# Side-chain substitutions in a nanobody against UPF0311 protein GRI99_04900

The target was UPF0311 protein GRI99_04900, from Alphaproteobacteria: MSPGAGTLAKGPSAAPQLQFAFEIAIELSPRLRYGPNIWGLERGFVGVTGGTVSGPMLNGIVMPHTGGDWPTVRGSDNTVRFDARYLLQADDGTIIELVNKGVRTGSKDVLQRLNDYQPVDPSEYYMALTPTFDAPAGPHEWLSTAVFIGKADRREKRSVFTYWMVL

The starting binder was a nanobody (VHH): QVQLQESGGGLVQPGGSLRLSCAASGFTLINYPNSWVRQAPGEGREWVSSIIGIAGRIYYADSVKGRFTIARDNVKNTLYLLMDSLKSDDTAVYYCARGGFGEKGASWGQGTQVTVSS

In silico complex, binder last:
């Protein structure tokens, strides 16, 4: 890009702003582990058994038994990539598909305690999410035409995913 | 206490224009989805338009695209619906709503009647 093509001599624009949208308290089955695969990565499956959606911008439920998470774990440091898909139902009955990807990183000891379902303070690890939503045309279609980021807070056997809309 | 008060309805000829207002109190519009919803006699509620969040992203039902304009005055905390090229099919009670479309979590006003008749 040339310096003259839109005042490129100045720095980046202001940082994106975020607006809290809603959270999902998800109910999950125990993780099935399978692997490592031929690339040395552990694979897993965690079924989605229910949950709730609550917030100023969306309320409803997590539809039970409509999906799951297929995480990939790197054995050397227990870094996790999440790859989940399941359905939500808004209070008006509208079904919305969610694909929830993300990463969890931290020290090996912290990640091991998480794998063993031991309590860990959320400040001891990094877990961030990049969800996408597929909503039909209508009052919920804005979910499909905005970018969201999220964070997870895991307590005992329950995950809470909090989502913000990028402005 | 959350309150929504619609106004500006009336009788108008086909092809005419009308502006609806919704004064909101007890909450700040920019923190929620803000919607216009209408209900014709004997029919269910039909979503018309929404303005979303702080950025004010705007969405319309196909039936009103190009004819209706939603707007929001953040200082007055008021939502508007500017209706142009009105048709008899637009005859309905119009409500403004806070929150997601649905029974739970939505707050609604009393509505304002729009009648398009020659």
């Amino acid at each position: 890009m040339s310096p003259g093509a839109g005042t490129l001599a100045k720095g980046p624009s202001a940082a994106p702003q975020l607006q809290f949208a809603f959270e999902i308290a998800i109910e999950l089955s125990p993780r099935l582990r399978y692997g490592p695969n031929i690339w040395g990565l552990e694979r897993g499956f965690v079924g989605v058994t229910g949950g709730t959606v609550s917030g100023p911008m969306l309320n409803g439920i997590v539809m039970p038994h409509t999906g799951g998470d297929w995480p990939t774990v790197r054995g050397s440091d227990n870094t996790v990539r999440f790859d989940a898909r399941y359905l939500l139902q808004a209070d008006d009955g509208t079904i919305i598909e969610l694909v929830n990807k993300g990463v969890r990183t931290g020290s090996k000891d912290v990640l091991q305690r998480l794998n063993d379902y031991q309590p860990v303070d959320p400040s001891e690890y990094y877990m961030a999410l990049t969800p996408t939503f597929d909503a039909p045309a209508g009052p919920h279609e804005w979910l499909s035409t905005a970018v969201f980021i999220g964070k997870a807070d895991r307590r005992e056997k329950r995950s809470v995913f909090t989502y913000w809309m990028v402005l | 206490q959350v309150q929504l008060q619609e106004s500006g309805g009336g009788l108008v000829q086909p092809g005419g224009s009308l502006r609806l207002s919704c004064a909101a109190s007890g909450f700040t519009l920019i923190n929620y989805p803000n919607s216009w919803v209408r209900q014709a006699p004997g029919e269910g509620r039909e979503w018309v338009s929404s303005i979303i969040g702080i950025a004010g992203r705007i969405y319309y039902a196909d039936s009103v695209k190009g004819r209706f304009t939603i707007a929001r005055d953040n200082v007055k905390n008021t939502l508007y619906l500017l209706m142009d090229s009105l048709k008899s099919d637009d005859t309905a009670v119009y409500y403004c709503a806070r929150g997601g479309f649905g029974e739970k979590g939505a707050s609604w006003g009393q509505g304002t009647q729009v009648t398009v008749s020659s």

The site consisted largely of loops, with some helix and strand. The binder's first hypervariable loop, CDR1, met target Gln19, Pro56 and Met57. CDR2 reached across target Gln19, Glu141, Trp142, Thr145, Met165 and Leu167, while CDR3 and framework Trp47 together covered target Asp91, Asp92, Gly138 and Pro139.

Numbering is sequential along each chain, not by antibody convention. Every structure and every effect on binding was computed, not measured.

## Round 1. Asparagine 31 to aspartate

Binder Asn31, in CDR1, only grazed target Gln19 and Pro56. With aspartate in its place, the predicted effect was negative, and asparagine was retained. The contacts remained equally faint and did not explain the loss, although a charge may be costly to desolvate here.

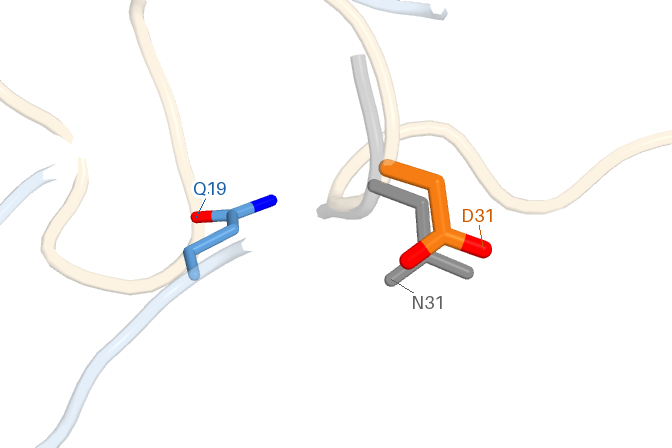
Asparagine 31 (gray) to aspartate (orange), with target Gln19 in blue. Dashes in these pictures mark polar contacts in a single prediction; a bond that most other predictions lack is treated as absent in the text.

## Round 2. Isoleucine 54 to glutamate

In CDR2, Ile54 rested against target Gln19 and Leu167, its backbone hydrogen-bonded to Gln19. Computed binding went down sharply with glutamate, and the substitution was discarded. No reliable bound arrangement emerged, probably because a carboxylate is a poor partner for a leucine side chain.

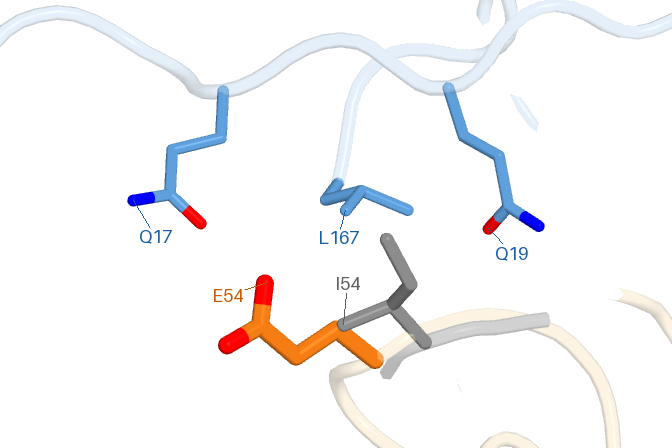
Isoleucine 54 to glutamate, with target Gln17, Gln19 and Leu167.

## Round 3. Asparagine 31 to isoleucine

Isoleucine replaced the binder asparagine that brushed target Gln19 and Pro56. By the model, this variant was far less likely to bind than the starting design, and it could not be placed with confidence. A side chain branched at the beta carbon may have strained the loop or crowded its neighbours.

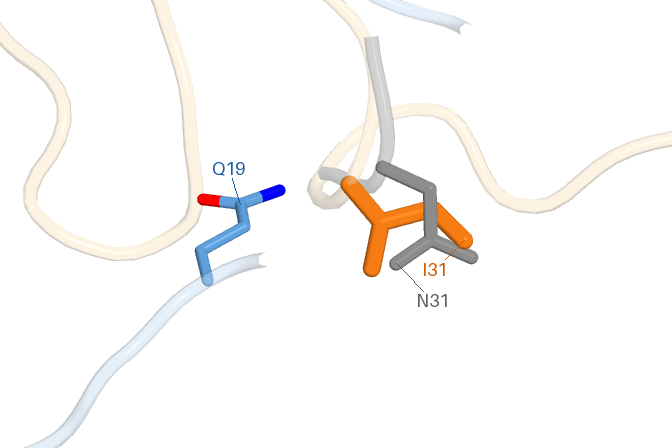
Asparagine 31 to isoleucine, beside target Gln19.

## Round 4. Glycine 53 to threonine

Binder Gly53 lay between two CDR2 isoleucines, in marginal contact with target Gln19 and Met57. The threonine variant was expected to be a much weaker binder, so glycine stayed. The complex was uncertain; plausibly the position lacked room for a side chain or needed backbone angles that glycine adopts most easily.

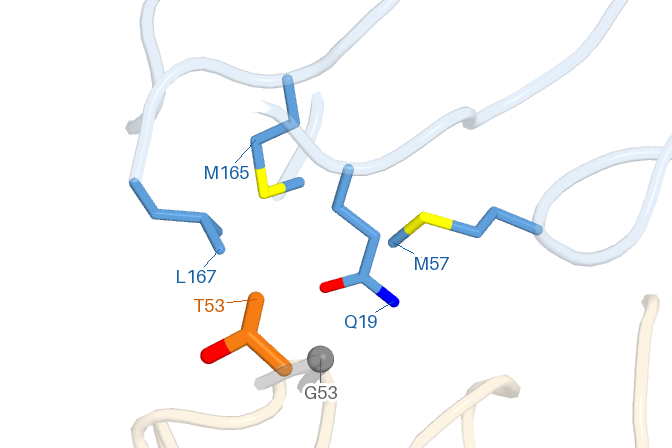
Glycine 53 to threonine, among target Gln19, Met57, Met165 and Leu167.

## Round 5. Alanine 55 to tyrosine

Ala55 of CDR2 scarcely reached target Leu167. Tyrosine had a strongly negative predicted effect and was not kept. No dependable docking was found, perhaps because the ring could not fit where a methyl group had sat.

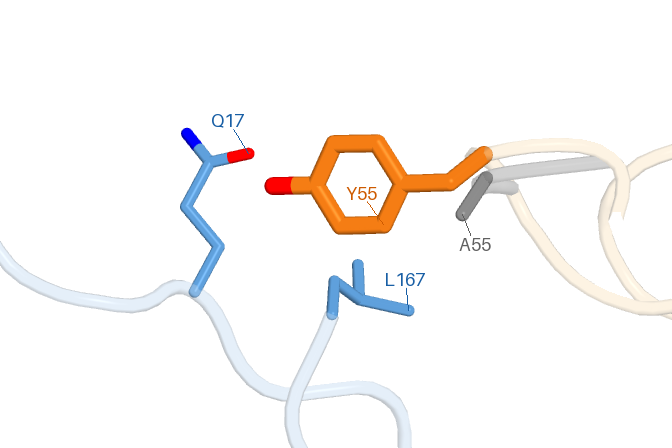
Alanine 55 to tyrosine, with target Gln17 and Leu167.

## Round 6. Arginine 57 to phenylalanine

Binder Arg57, in CDR2, donated a hydrogen bond to the backbone of target Thr145. Phenylalanine sent computed binding far below that of the starting design and left the binding mode unresolved. Its ring has no donor group, so loss of that bond was a likely cause.

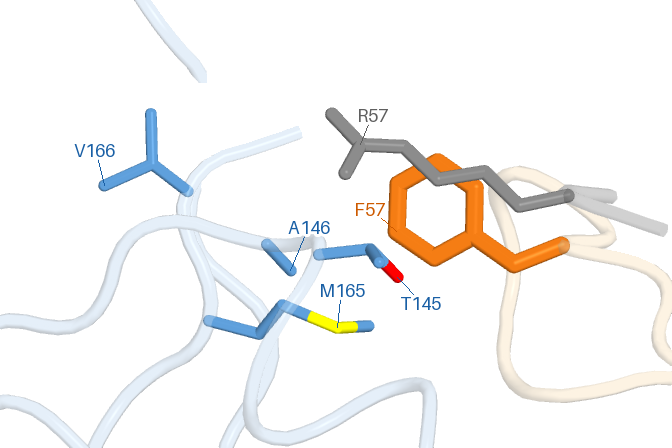
Arginine 57 to phenylalanine, with target Thr145, Ala146, Met165 and Val166.

## Round 7. Arginine 57 to isoleucine

The same arginine, bonded to the main chain of target Thr145, was exchanged for isoleucine. The model rated this design much less likely to bind, and arginine remained. There was no trustworthy complex to inspect, but a short hydrocarbon presumably supplied neither arginine's reach nor its polar tip.

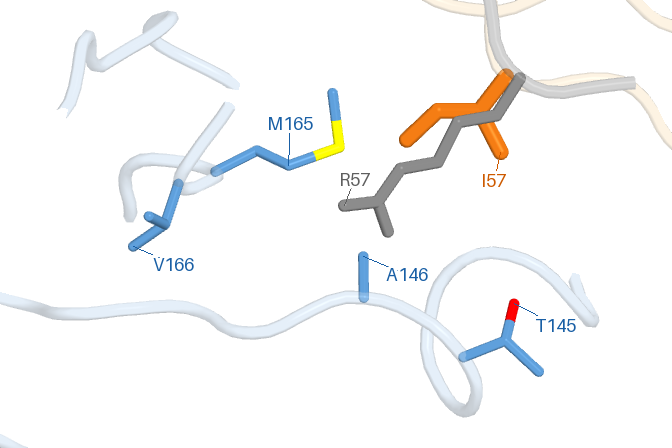
Arginine 57 to isoleucine, near target Thr145, Ala146, Met165 and Val166.

## Round 8. Tyrosine 59 to phenylalanine

Binder Tyr59, in CDR2, lay against the target's helical Glu141 and Trp142 and hydrogen-bonded to Thr145. Computed binding went up with phenylalanine, making this the best design so far.

The ring kept both packing partners but gave up the hydrogen bond. Binder Arg57 now leaned on target Thr145 and formed a further hydrogen bond to it, while binder Ile52 lost contact with target Met165. Removing the hydroxyl may have freed the threonine to engage the arginine more fully.

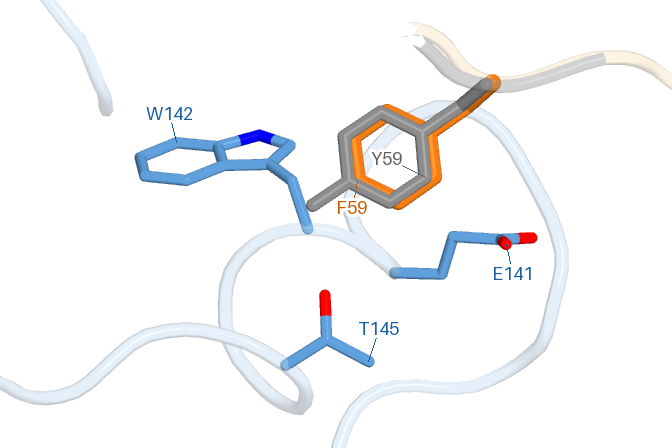
Tyrosine 59 to phenylalanine, with target Glu141, Trp142 and Thr145.

## Round 9. Glycine 53 to isoleucine

In the Phe59 design, binder Gly53 still only skimmed target Gln19 and Met57. The predicted effect of isoleucine was strongly negative, and it was dropped. As with threonine, no convincing complex formed, suggesting that added bulk disturbed CDR2 regardless of polarity.

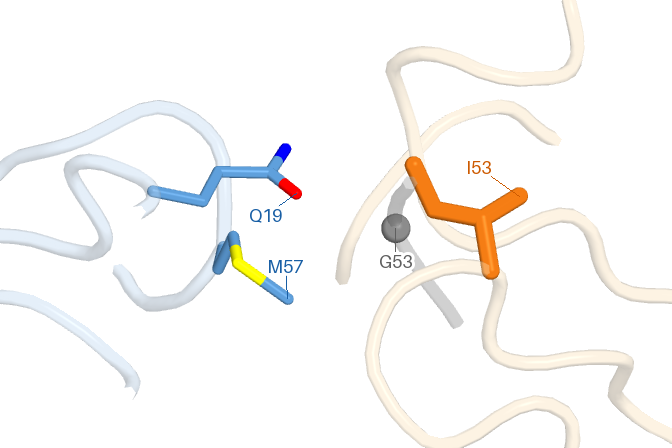
Glycine 53 to isoleucine, beside target Gln19 and Met57.

## Round 10. Lysine 104 to tyrosine

At this stage Lys104, in CDR3, touched target Asp91 only lightly. With tyrosine, the nanobody was expected to be a far weaker binder than the best design so far, and its placement became unreliable. Lysine's positive charge may have mattered near the target's acidic Asp91 and Asp92, since electrostatic attraction does not require tight packing.

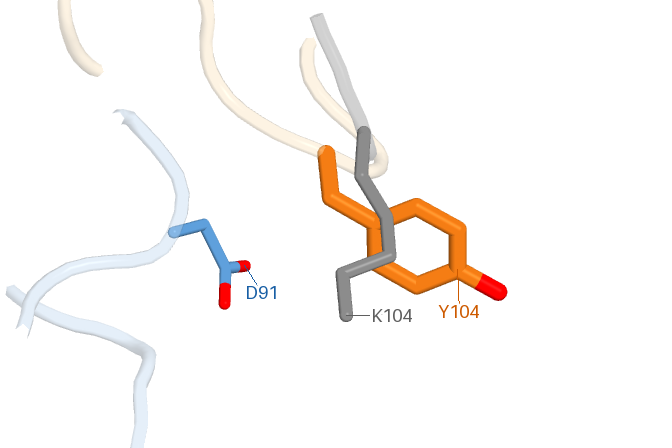
Lysine 104 to tyrosine, with target Asp91.

## Round 11. Arginine 57 to glutamate

Binder Arg57 now held target Thr145 through both packing and hydrogen bonding. Reversing its charge brought computed binding down steeply, so the substitution was rejected. The model settled on no credible arrangement. Glutamate cannot donate a hydrogen bond to a backbone carbonyl, and probably shared this shortcoming with the two hydrophobic replacements.

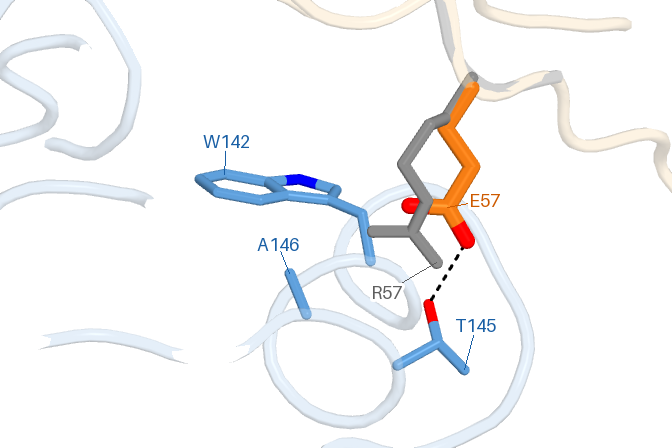
Arginine 57 to glutamate, with target Trp142, Thr145 and Ala146.

## Round 12. Phenylalanine 59 to tryptophan

The ring of binder Phe59 sat against target Glu141 and Trp142. Enlarging it to tryptophan made the design far less likely to bind, by the model, and phenylalanine stayed. The bound geometry was in doubt, possibly because the indole exceeded the space beside the helix.

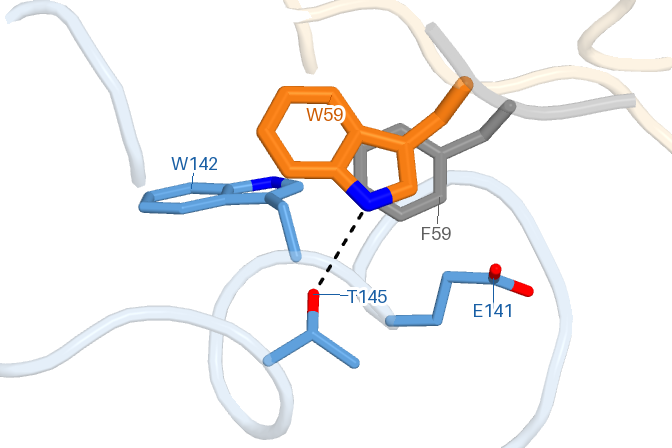
Phenylalanine 59 to tryptophan, near target Glu141, Trp142 and Thr145.

## Round 13. Asparagine 31 to methionine

Binder Asn31 made glancing contact with target Gln19, Pro56 and Met57. Computed binding was essentially unchanged by methionine, which was not adopted. It brushed the same residues. Being neutral and unbranched at the beta carbon, like asparagine, it may have avoided the penalties of aspartate and isoleucine.

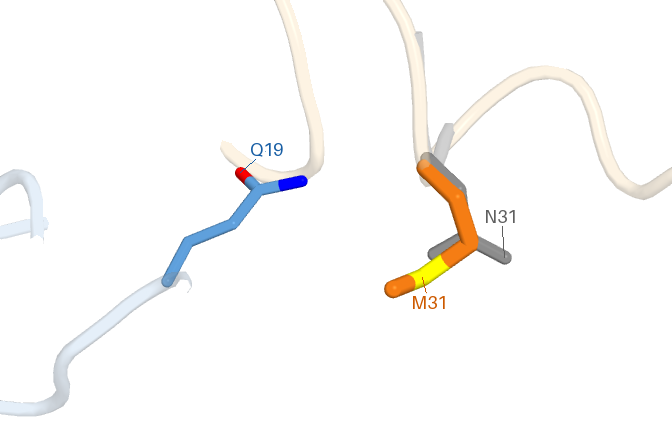
Asparagine 31 to methionine, with target Gln19.

## Round 14. Glutamate 103 to aspartate

Glu103 of CDR3 had no consistent partner on the target. Shortening it to aspartate had a positive predicted effect, and the substitution was carried forward with Phe59.

Binder Asp103 settled against target Asn59 and hydrogen-bonded to it. The shorter, less flexible side chain probably positioned its carboxylate better for the amide. It also lay near the like charge of target Asp91, a cost the new contact apparently outweighed.

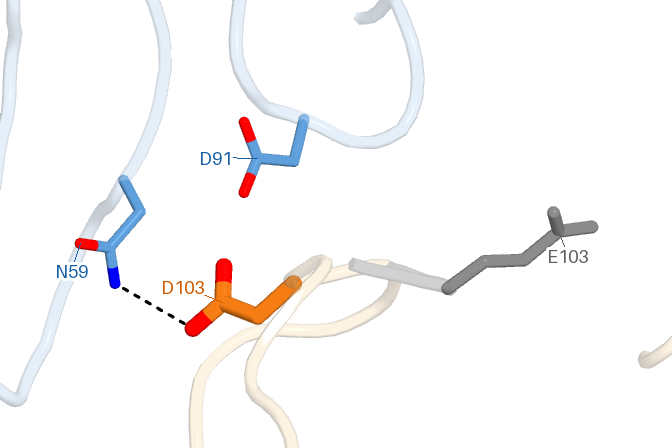
Glutamate 103 to aspartate, with target Asn59 and Asp91.

## Round 15. Proline 33 to leucine

Binder Pro33, in CDR1, rested on target Met57. The leucine variant was expected to be a stronger binder and became the best design so far.

Leu33 kept that contact, reached target Trp142 and formed a main-chain hydrogen bond with the backbone of target Pro56. Binder Ile52 also gained contact with target Met57. Leucine supplies the backbone NH that proline lacks as well as a longer hydrophobic side chain, and either or both could have produced the gain.

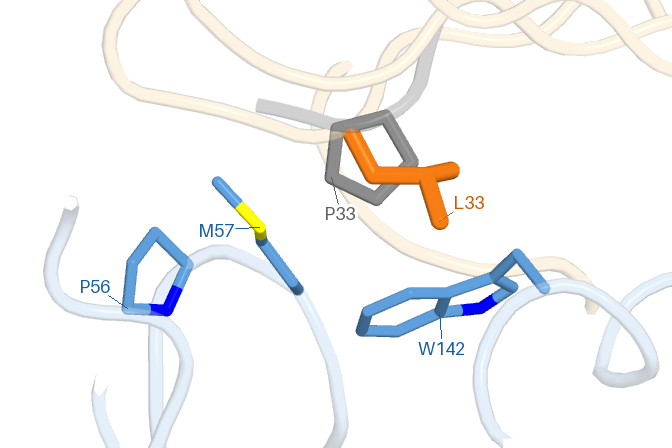
Proline 33 to leucine, among target Pro56, Met57 and Trp142.

## Round 16. Glycine 53 to methionine

Methionine replaced binder Gly53, which still hardly touched target Gln19 and Met57. Computed binding went down by a wide margin, and glycine was kept.

Met53 found no lasting target contact. Binder Ile54 lost its backbone hydrogen bond to target Gln19, and binder Asp103 lost both its bond and its packing with target Asn59. Even a flexible side chain here seemed to shift the interface as far away as CDR3.

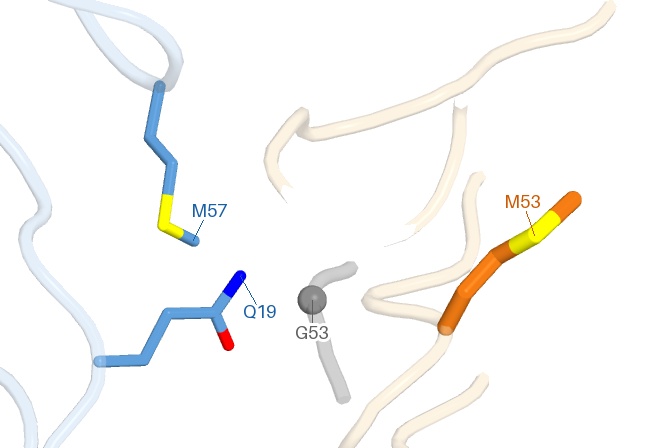
Glycine 53 to methionine, with target Gln19 and Met57.

## Round 17. Phenylalanine 59 to leucine

Binder Phe59, lying on target Glu141 and Trp142, was changed to leucine. The predicted effect was roughly neutral, and the best design so far stood. Leu59 kept both partners and added target Pro139, while binder Arg57 no longer packed against target Thr145. Moderate hydrophobic bulk thus appeared to matter more than aromaticity.

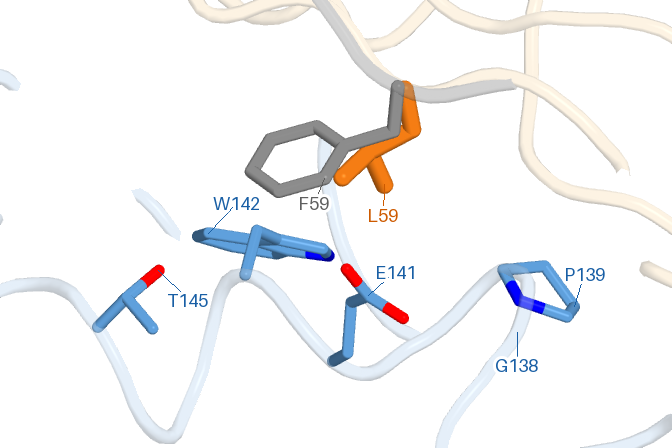
Phenylalanine 59 to leucine, with target Gly138, Pro139, Glu141, Trp142 and Thr145.

## The final design

The overall best design, reached in round 15, combined tyrosine 59 to phenylalanine, glutamate 103 to aspartate and proline 33 to leucine. It was expected to be a much stronger binder than the starting nanobody, and its interface was predicted with confidence.

Its sequence was: QVQLQESGGGLVQPGGSLRLSCAASGFTLINYLNSWVRQAPGEGREWVSSIIGIAGRIFYADSVKGRFTIARDNVKNTLYLLMDSLKSDDTAVYYCARGGFGDKGASWGQGTQVTVSS

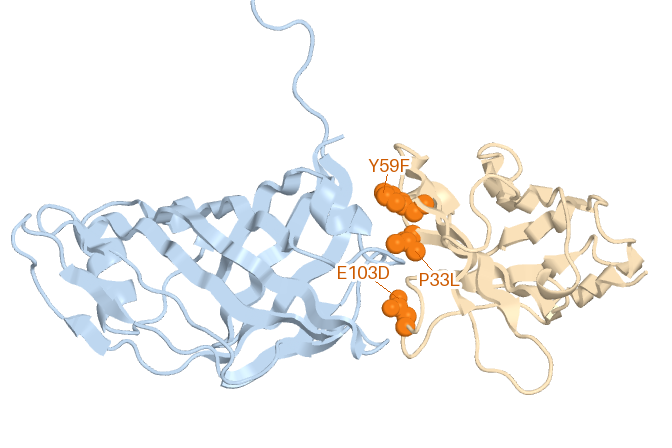
The final complex, with the target pale blue, the binder pale orange and the substituted Leu33, Phe59 and Asp103 side chains as orange spheres.

## What the predictions favored

The predictions favored medium-sized hydrophobic side chains around target Met57 and Trp142: leucine at binder position 33, the existing Ile52, and phenylalanine or leucine at 59. Binder Ile54 extended this surface to target Leu167. Binder Tyr32, Trp47 and Phe101 covered the loops bearing target Pro56 and Pro139, but were never varied.

The preferred polar contacts joined binder Arg57 to target Thr145, binder Asp103 to target Asn59, and binder Lys104 to target Asp91. Backbone hydrogen bonds linked binder positions 30 and 54 to target Gln19, and position 33 to target Pro56.

On the binder, the model disfavored every replacement tried for Gly53 and Arg57, tyrosine at 55 or 104, tryptophan at 59, negative charge at 31 or 54, and isoleucine at 31. Overall, it favored a compact CDR2 that kept its glycine and arginine, with close hydrophobic packing and hydrogen-bonding groups of the length needed to reach their partners.